Mutations in a minibinder against a Streptomyces GGDEF domain-containing protein

Target sequence, possibly one domain of the protein: MGDSHTHGLAVLFFALRDFKAINTRFGHDAGDGVLVEVARRLGEAVRDGDTVARYGGDEFVVLADGLDAAGAHTAAVWMQDRIHLPIPLGDQTVRMHAGVGIAWAQCGTAPADILRAARGFSS

Starting binder, 68 residues: MRFRDSDRLVATLTLRRRDGEVRRLRGRIRYDEPSDDWREFIWDMLIEAIAAHQAGYDPTLEFEEEED

Here is the predicted structure of the unmutated complex.
């Protein structure tokens, strides 16, 4: 009887803030290292069957299924916190800040609009 | 300009329903194309996964590099 949990596909869009400054200060090889490490951390944070994709130079998308709204928020904060942990670059470390935008893939909303909303919220 | 030795990025979208029906879609892009093609490819595959979920499938979207 009361089994109407609202679960769905959460779209999480992460945007690294000031990533160009890393490339300017430490060079493109260091910037690439940051992107690889962020991708690794997101990959460790998702469950089997979830998607992690690098969308652009400093943007990442996660598709996470089976979460309610509170669960999607908790997962987004957890992943954001993982990104914020210090990242080793040779003999030094850097800290990146990421914005995260969350949209729920509700029926009746065009997928492109869902993606755009998540991306817009990540600013 | 060449960015990589690998020839292709392959996306596989596996769609499962509760009744056991399984469908697969594959997309490919060559790495020697402009970087805007990469962004468009990723965006389009994400669109397909979201649309499939809205239609009642449980999507799994995977990306892998392939050599020709």
């Amino acid at each position: 009887m009361g089994d109407s949990h609202t679960h769905g596909l959460a779209v999480l869009f992460f945007a690294l803030r000031d990533f160009k400054a890393i490339n300017t200060r430490f060079g493109h090889d260091a910037g690439d290292g940051v992107l690889v490490e962020v991708a690794r951390r997101l990959g460790e944070a998702v469950r089997d069957g979830d998607t992690v994709a690098r969308y652009g130079g400093d943007e990442f998308v996660v598709l996470a299924d089976g979460l309610d709204a509170a669960g999607a928020h908790t997962a987004a904060v957890w992943m954001q916190d993982r990104i914020h942990l210090p990242i080793p670059l040779g003999d030094q470390t850097v800290r990146m800040h990421a914005g995260v935008g969350i949209a729920w893939a509700q029926c009746g909303t065009a997928p492109a609009d869902i993606l755009r909303a998540a991306r817009g919220f990540s600013s | 300009m060449r960015f990589r030795d690998s020839d292709r990025l392959v996306a596989t979208l596996t769609l499962r329903r509760r009744d056991g029906e399984v469908r697969r879609l594959r997309g490919r892009i060559r790495y020697d194309e402009p970087s805007d093609d990469w962004r468009e490819f990723i965006w389009d595959m994400l669109i397909e996964a979201i649309a499939a979920h809205q239609a009642g499938y449980d999507p799994t979207l995977e990306f892998e590099e392939e050599e020709d």

The binder meets the target through its first helix and third strand. On the helix, L46 and I50 cover a hydrophobic patch that includes target V11, V61, L63 and L115, while I47 touches target P111 and A112. Binder R39, I42 and W43 gather around target Y55, and W38, H53 and Q54 make hydrogen bonds. On the strand, binder L61 and F63 lie against target T51 and A53.

All structures and binding effects described here are computed, not measured. Each candidate is compared with the parent sequence, the best design up to that point.

1. I47L/Q54M/D58E produces a large predicted loss, and no reliable pose is found. In the parent, binder Q54 hydrogen-bonds to the backbone of target Q106 and T109, which methionine's side chain cannot readily do. E58 also keeps the negative charge that lies near target D65. The share of each mutation is unknown.

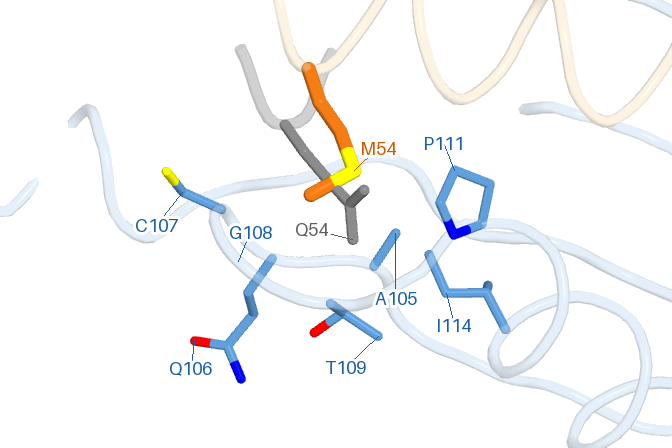
Binder Q54M near target Q106, T109 and P111, with the old side chain gray, the new one orange and target residues blue. These views use one predicted model apiece and draw its polar contacts as dashes; some don't hold up in repeat predictions, and the text doesn't count them.

2. W38Y/H53R/L61F ranks far lower, with no dependable placement on the target. The mutations alter binder residues that hydrogen-bond to the target: W38 to the R54 backbone, H53 to D65, and L61, backbone to backbone, to T51. Arginine could in principle pair with target D65, but may fit poorly against G8 and L9.

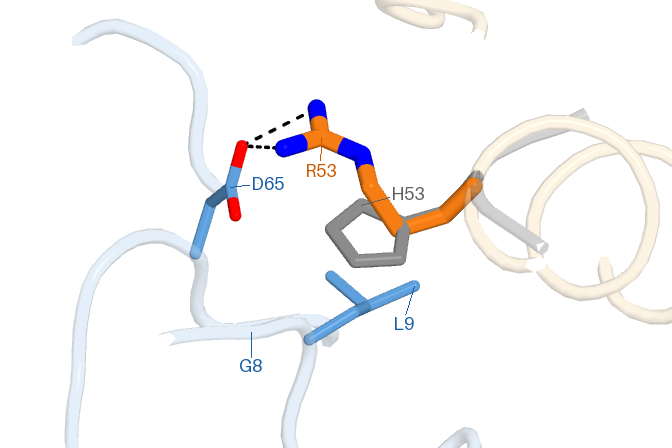
Binder H53R beside target G8, L9 and D65.

3. With I42M/W43H/Q54H, predicted affinity falls sharply and the pose is uncertain. Binder W43 spans target Y55, L115 and R116, a surface that the smaller, more polar histidine probably covers less well. The I42 contact with target Y55 and the Q54 hydrogen bonds are put at risk too.

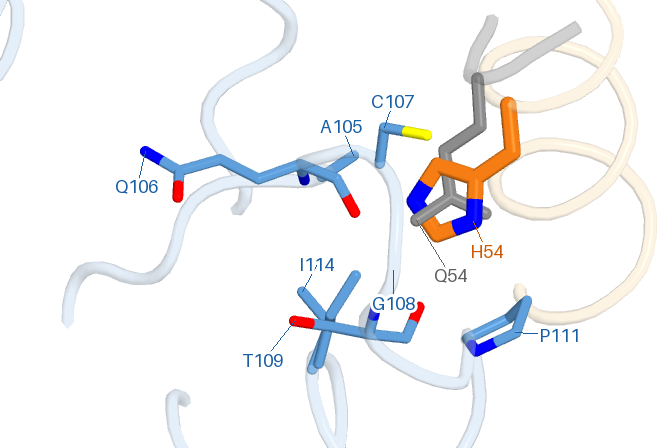
Binder Q54H with target residues A105 to T109 and P111.

4. Predicted binding is greatly reduced by R39M/I50E/P59T, which yields no trustworthy complex. Binder I50 sits among target L9, V11, L63, P111 and L115, where burying a carboxylate is likely to be costly. R39M also removes a salt bridge to target E59, whereas binder P59 has little contact to lose.

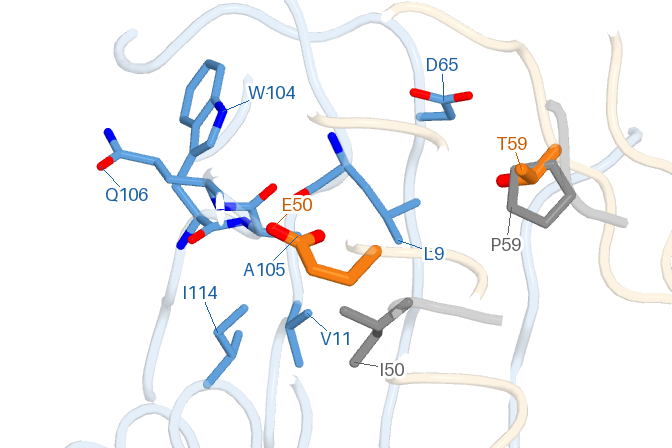
Binder I50E and P59T laid onto the parent's pose, near target L9, V11, D65 and I114.

5. F3Y/I47V/H53Y gives a predicted gain and becomes the parent sequence. Like histidine, binder Y53 rests on target G8 and L9, but it also reaches A105 and trades the hydrogen bond to D65 for one to the L9 backbone. Binder V47 keeps its contacts with target P111 and A112, W43 now reaches A112, and position 3 stays off the interface. The longer ring at 53 is a plausible cause, though it is not tested alone.

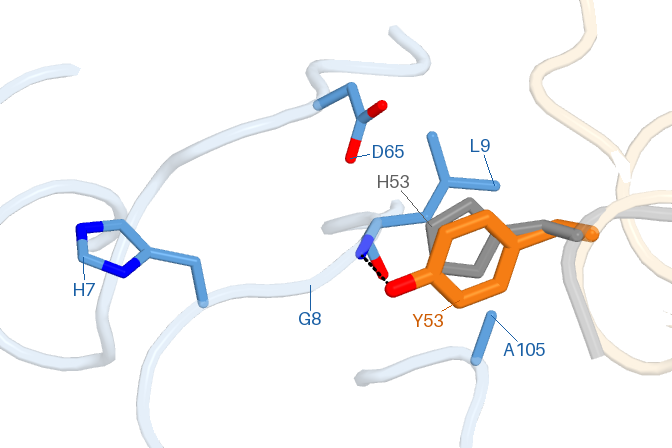
Binder H53Y with target G8, L9, D65 and A105.

6. R39F/I42Q/A49P ranks far below the new parent and cannot be placed with confidence. Glutamine puts a polar group where binder I42 contacts target A53 and Y55. Binder A49 only grazes target L63, but proline there removes a backbone hydrogen-bond donor and may distort the binding helix.

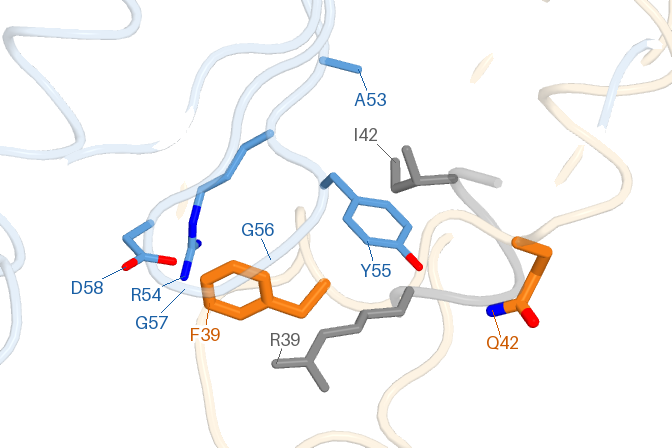
Binder R39F and I42Q laid onto the parent's pose, near target A53, R54 and Y55.

7. Predicted affinity falls steeply for R4L/R39V/Q54E. Binder L4 finds new contacts with target V36 and R54, and V39 still touches target Y55. E54 lies against target Q106 and P111 but loses the hydrogen bonds to the Q106 and T109 backbone. Glutamate has glutamine's shape without its donor group, so the loss may reflect a need for a donor here.

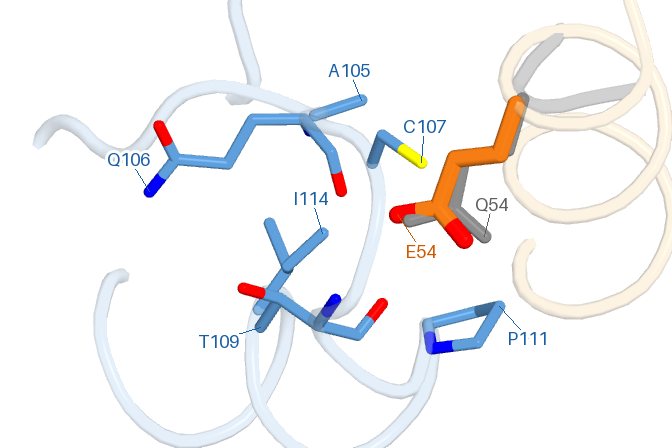
Binder Q54E near target Q106, T109 and P111.

8. A large predicted loss follows L46M/L61Y/F63I, and the binding mode is unresolved. In the parent, binder L46 fits against target V61, L63 and L115, while binder L61 and F63 cover target T51 and A53. The replacements remain largely hydrophobic, which suggests that shape matters at one or more of these positions.

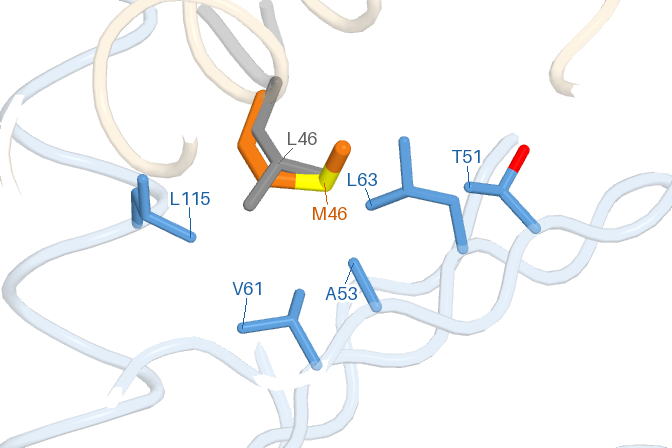
Binder L46M among target A53, V61, L63 and L115.

9. Predicted binding is improved by E33A/R39Q/E48A, and all three mutations are carried forward. Binder Q39 lies on target Y55 as arginine does, and positions 33 and 48 make no lasting contact before or after. The contacts do not explain the gain. In the starting design, binder R39 lies near target R119, so removing its charge may help, but that is conjecture.

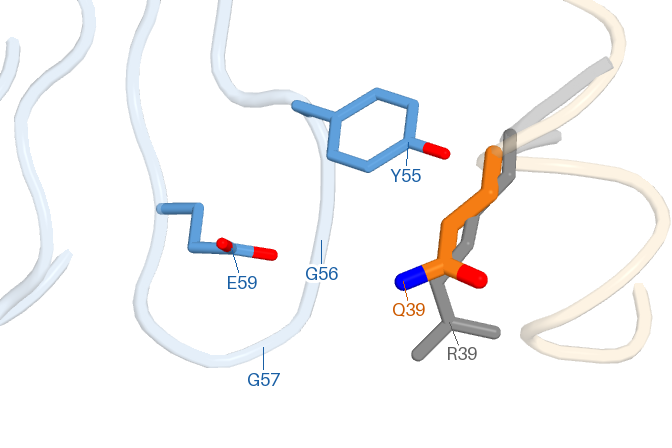
Binder R39Q beside target Y55, G56 and E59.

10. Y3R/Q39W/L46F ranks much lower despite a broader reach at the mutated sites. Binder W39 extends from target Y55 to R54 and G56, F46 adds target A53, and R3 stays clear. However, binder W38 loses its hydrogen bond to target R54, W43 leaves target A112, and I50 leaves target L63 while picking up I114. The larger rings may displace their neighbors.

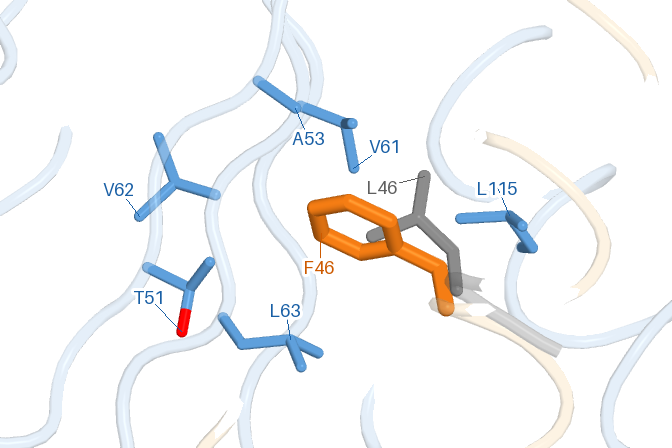
Binder L46F among target A53, V61, L63 and L115.

11. For Y3F/I50T/D58S, predicted affinity falls. Binder T50 touches target A105 and P111, giving up the hydrophobic contacts of isoleucine with V11, L63 and L115, and binder V47 shifts from target P111 to L115. S58 removes the like charge near target D65, but any benefit is outweighed, probably by the smaller, polar residue at 50. Position 3 remains out of contact.

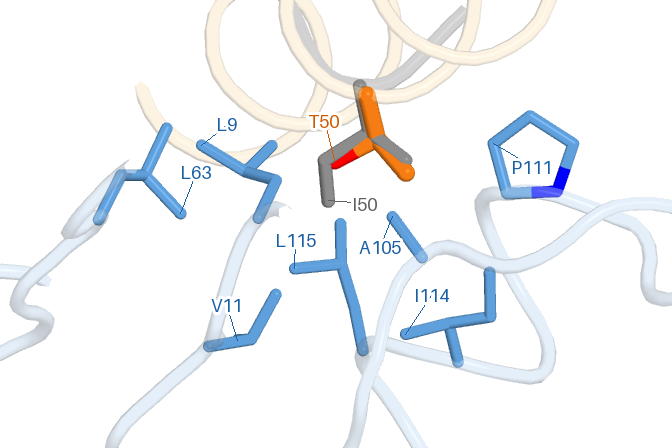
Binder I50T with target V11, L63, A105, P111 and L115.

12. M1E/V47L/P59E ranks below the parent. Binder L47 adds target L115 to P111 and A112, yet binder W43 loses target A112 and Q54 loses target P111. The extra bulk at 47 may crowd the helix against the target. Binder E59 only brushes target L9 and G49, and position 1 makes no stable contact.

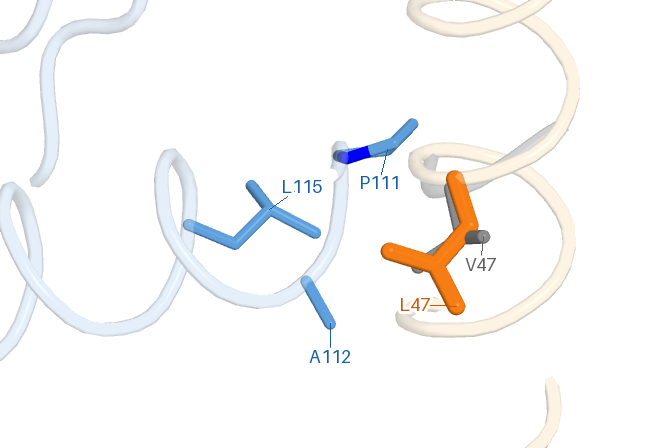
Binder V47L against target P111, A112 and L115.

13. W38E/Q39N/Y53E brings a large predicted loss, without a credible pose. It strips away the ring of binder W38, which bonds to the target R54 backbone, and that of Y53, which covers target G8, L9 and A105. A glutamate at 53 might also be repelled by target D65, and the shorter N39 may not reach target Y55.

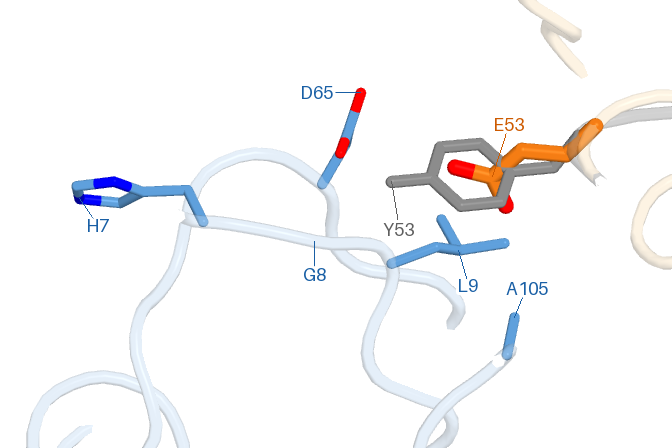
Binder Y53E laid onto the parent's pose, near target G8, L9, D65 and A105.

14. Predicted binding is reduced with W38L/Q54N/F63L. Binder L38 makes no lasting contact, so the hydrogen bond to target R54 disappears. N54 still bonds to the target Q106 backbone but no longer engages T109 or P111, presumably because it is one carbon shorter than glutamine. Binder L63 retains the contact with target A53.

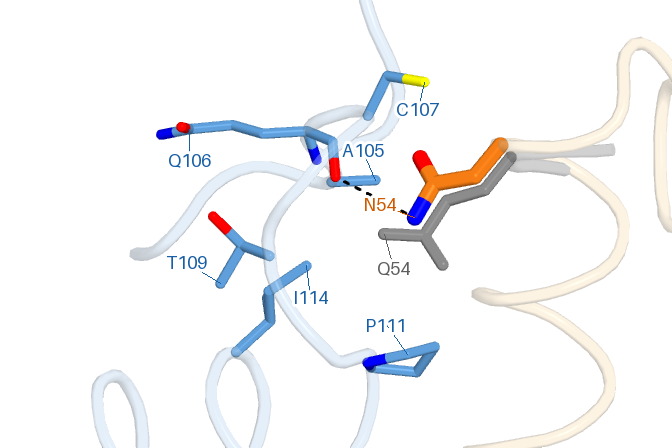
Binder Q54N near target Q106, T109 and P111.

15. Y3H/V47I/Q54H shows a predicted loss. Binder H54 bonds to the backbone of target A105 and Q106 instead of Q106 and T109, so a donor alone may not suffice. Binder I47 reaches target L115, while W43 loses target A112, as it does with leucine at 47, and I50 loses target L63. H3 stays away from the target.

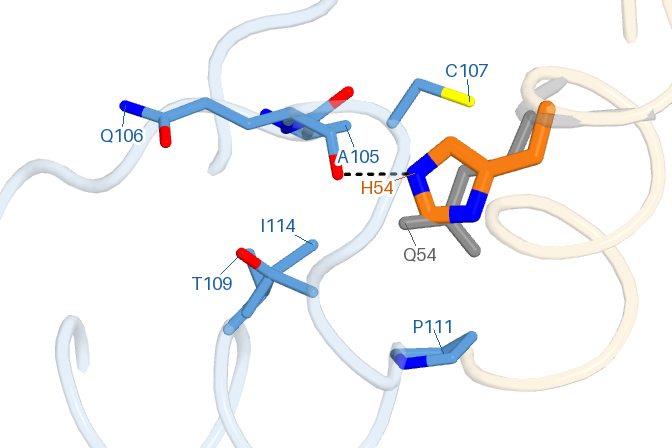
Binder Q54H with target A105, Q106, C107, T109 and P111.

16. Q39V/L61S/F63I ranks far lower, and its placement is unreliable. Serine can still make the backbone hydrogen bond of binder L61 to target T51, but offers much less surface to pack there. Binder V39, facing target Y55, is less suited to a helix than glutamine, and I63 lacks the ring that covers target A53. Any of these could contribute.

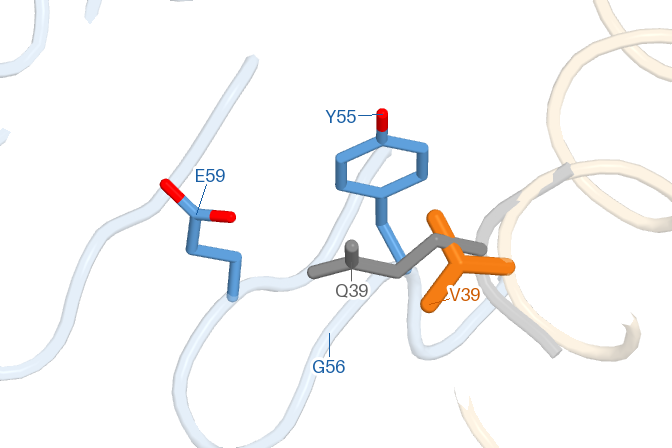
Binder Q39V beside target Y55, G56 and E59.

17. Predicted affinity rises with R2L/V47A/P59I, which becomes the parent sequence. Binder A47 only skims target P111 and L115, and Q54 loses its packing against target P111. Binder I59, like proline, hardly meets target G49, and L2 is off the interface. Added contact therefore does not explain the gain. Alanine may relieve crowding or stabilize the helix, though its effect is not isolated.

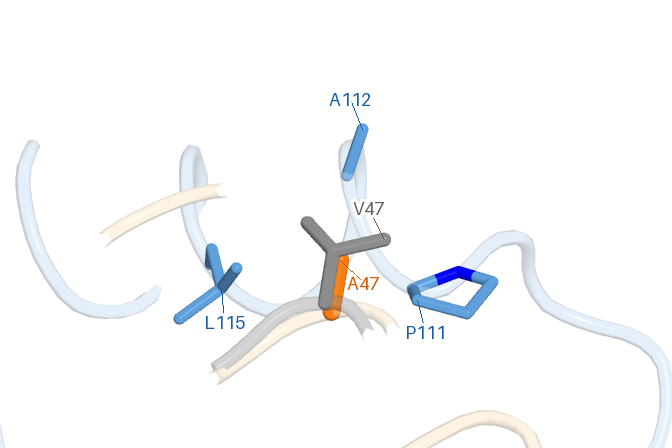
Binder V47A near target P111, A112 and L115.

18. I42T/W43F/E62R ranks lower and is not retained. Binder F43 keeps target Y55, A112 and L115 but falls short of R116. T42 still touches target Y55, and R62 makes only marginal contact with target D48. Binder L46 gains target A53, while W38 loses its hydrogen bond to target R54. The smaller side chains at 42 and 43 may seat this end of the helix less well.

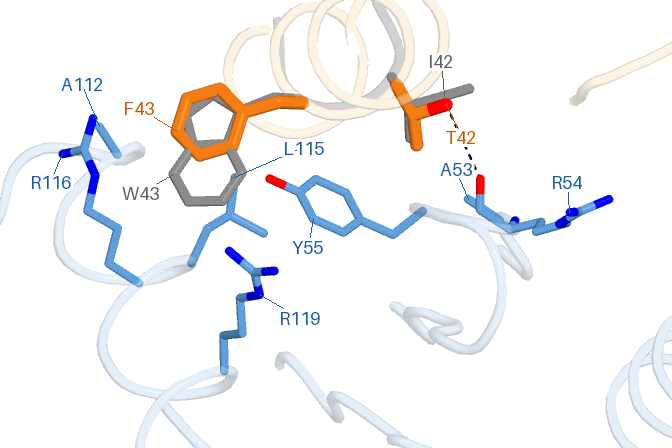
Binder W43F and I42T with target R54, Y55, A112, L115 and R116.

The best design is candidate 17, which carries R2L/F3Y/E33A/R39Q/I47A/E48A/H53Y/P59I relative to the start. It ranks far higher than the starting binder, and its interface is predicted with confidence.

Final binder: MLYRDSDRLVATLTLRRRDGEVRRLRGRIRYDAPSDDWQEFIWDMLAAAIAAYQAGYDITLEFEEEED

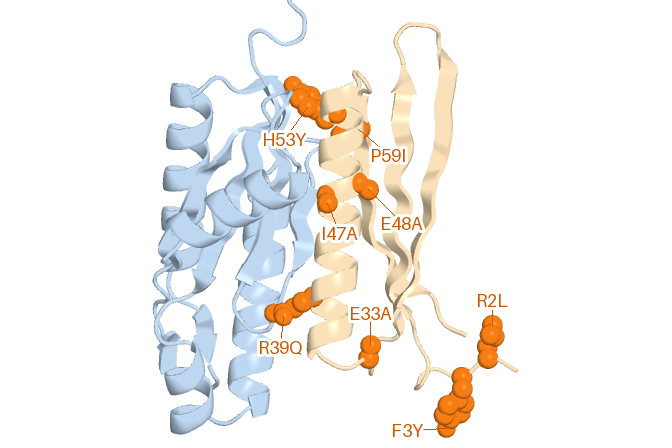
The final complex, with the target pale blue, the binder pale orange and side chains that differ from the start as orange spheres.

Because every candidate combines mutations, the preferences at single positions are inferences. The predictions favor a helix with aliphatic residues at its center: binder L46 on target V61, L63 and L115, and I50 on target V11, P111 and L115. Beside them, the large ring of binder W43 spans target Y55, A112, L115 and R116, with I42 and the neutral Q39 also on target Y55. Position 47, facing target P111, appears best kept small.

Around this core, the predictions favor hydrogen bonds to the target's backbone: binder W38 to target R54, Y53 to target L9, and Q54 to target Q106 and T109. Every candidate that replaces binder W38 or Q54 ranks lower. On the strand, binder L61 supplies a backbone bond to target T51, and F63 covers target T51 and A53.

The changes to avoid, on these predictions, are polar or charged residues at binder position 50, acids at 53 or 54, proline within the helix, smaller side chains at 43, and added bulk at 39, 46 or 47, where new contacts come with the loss of existing ones.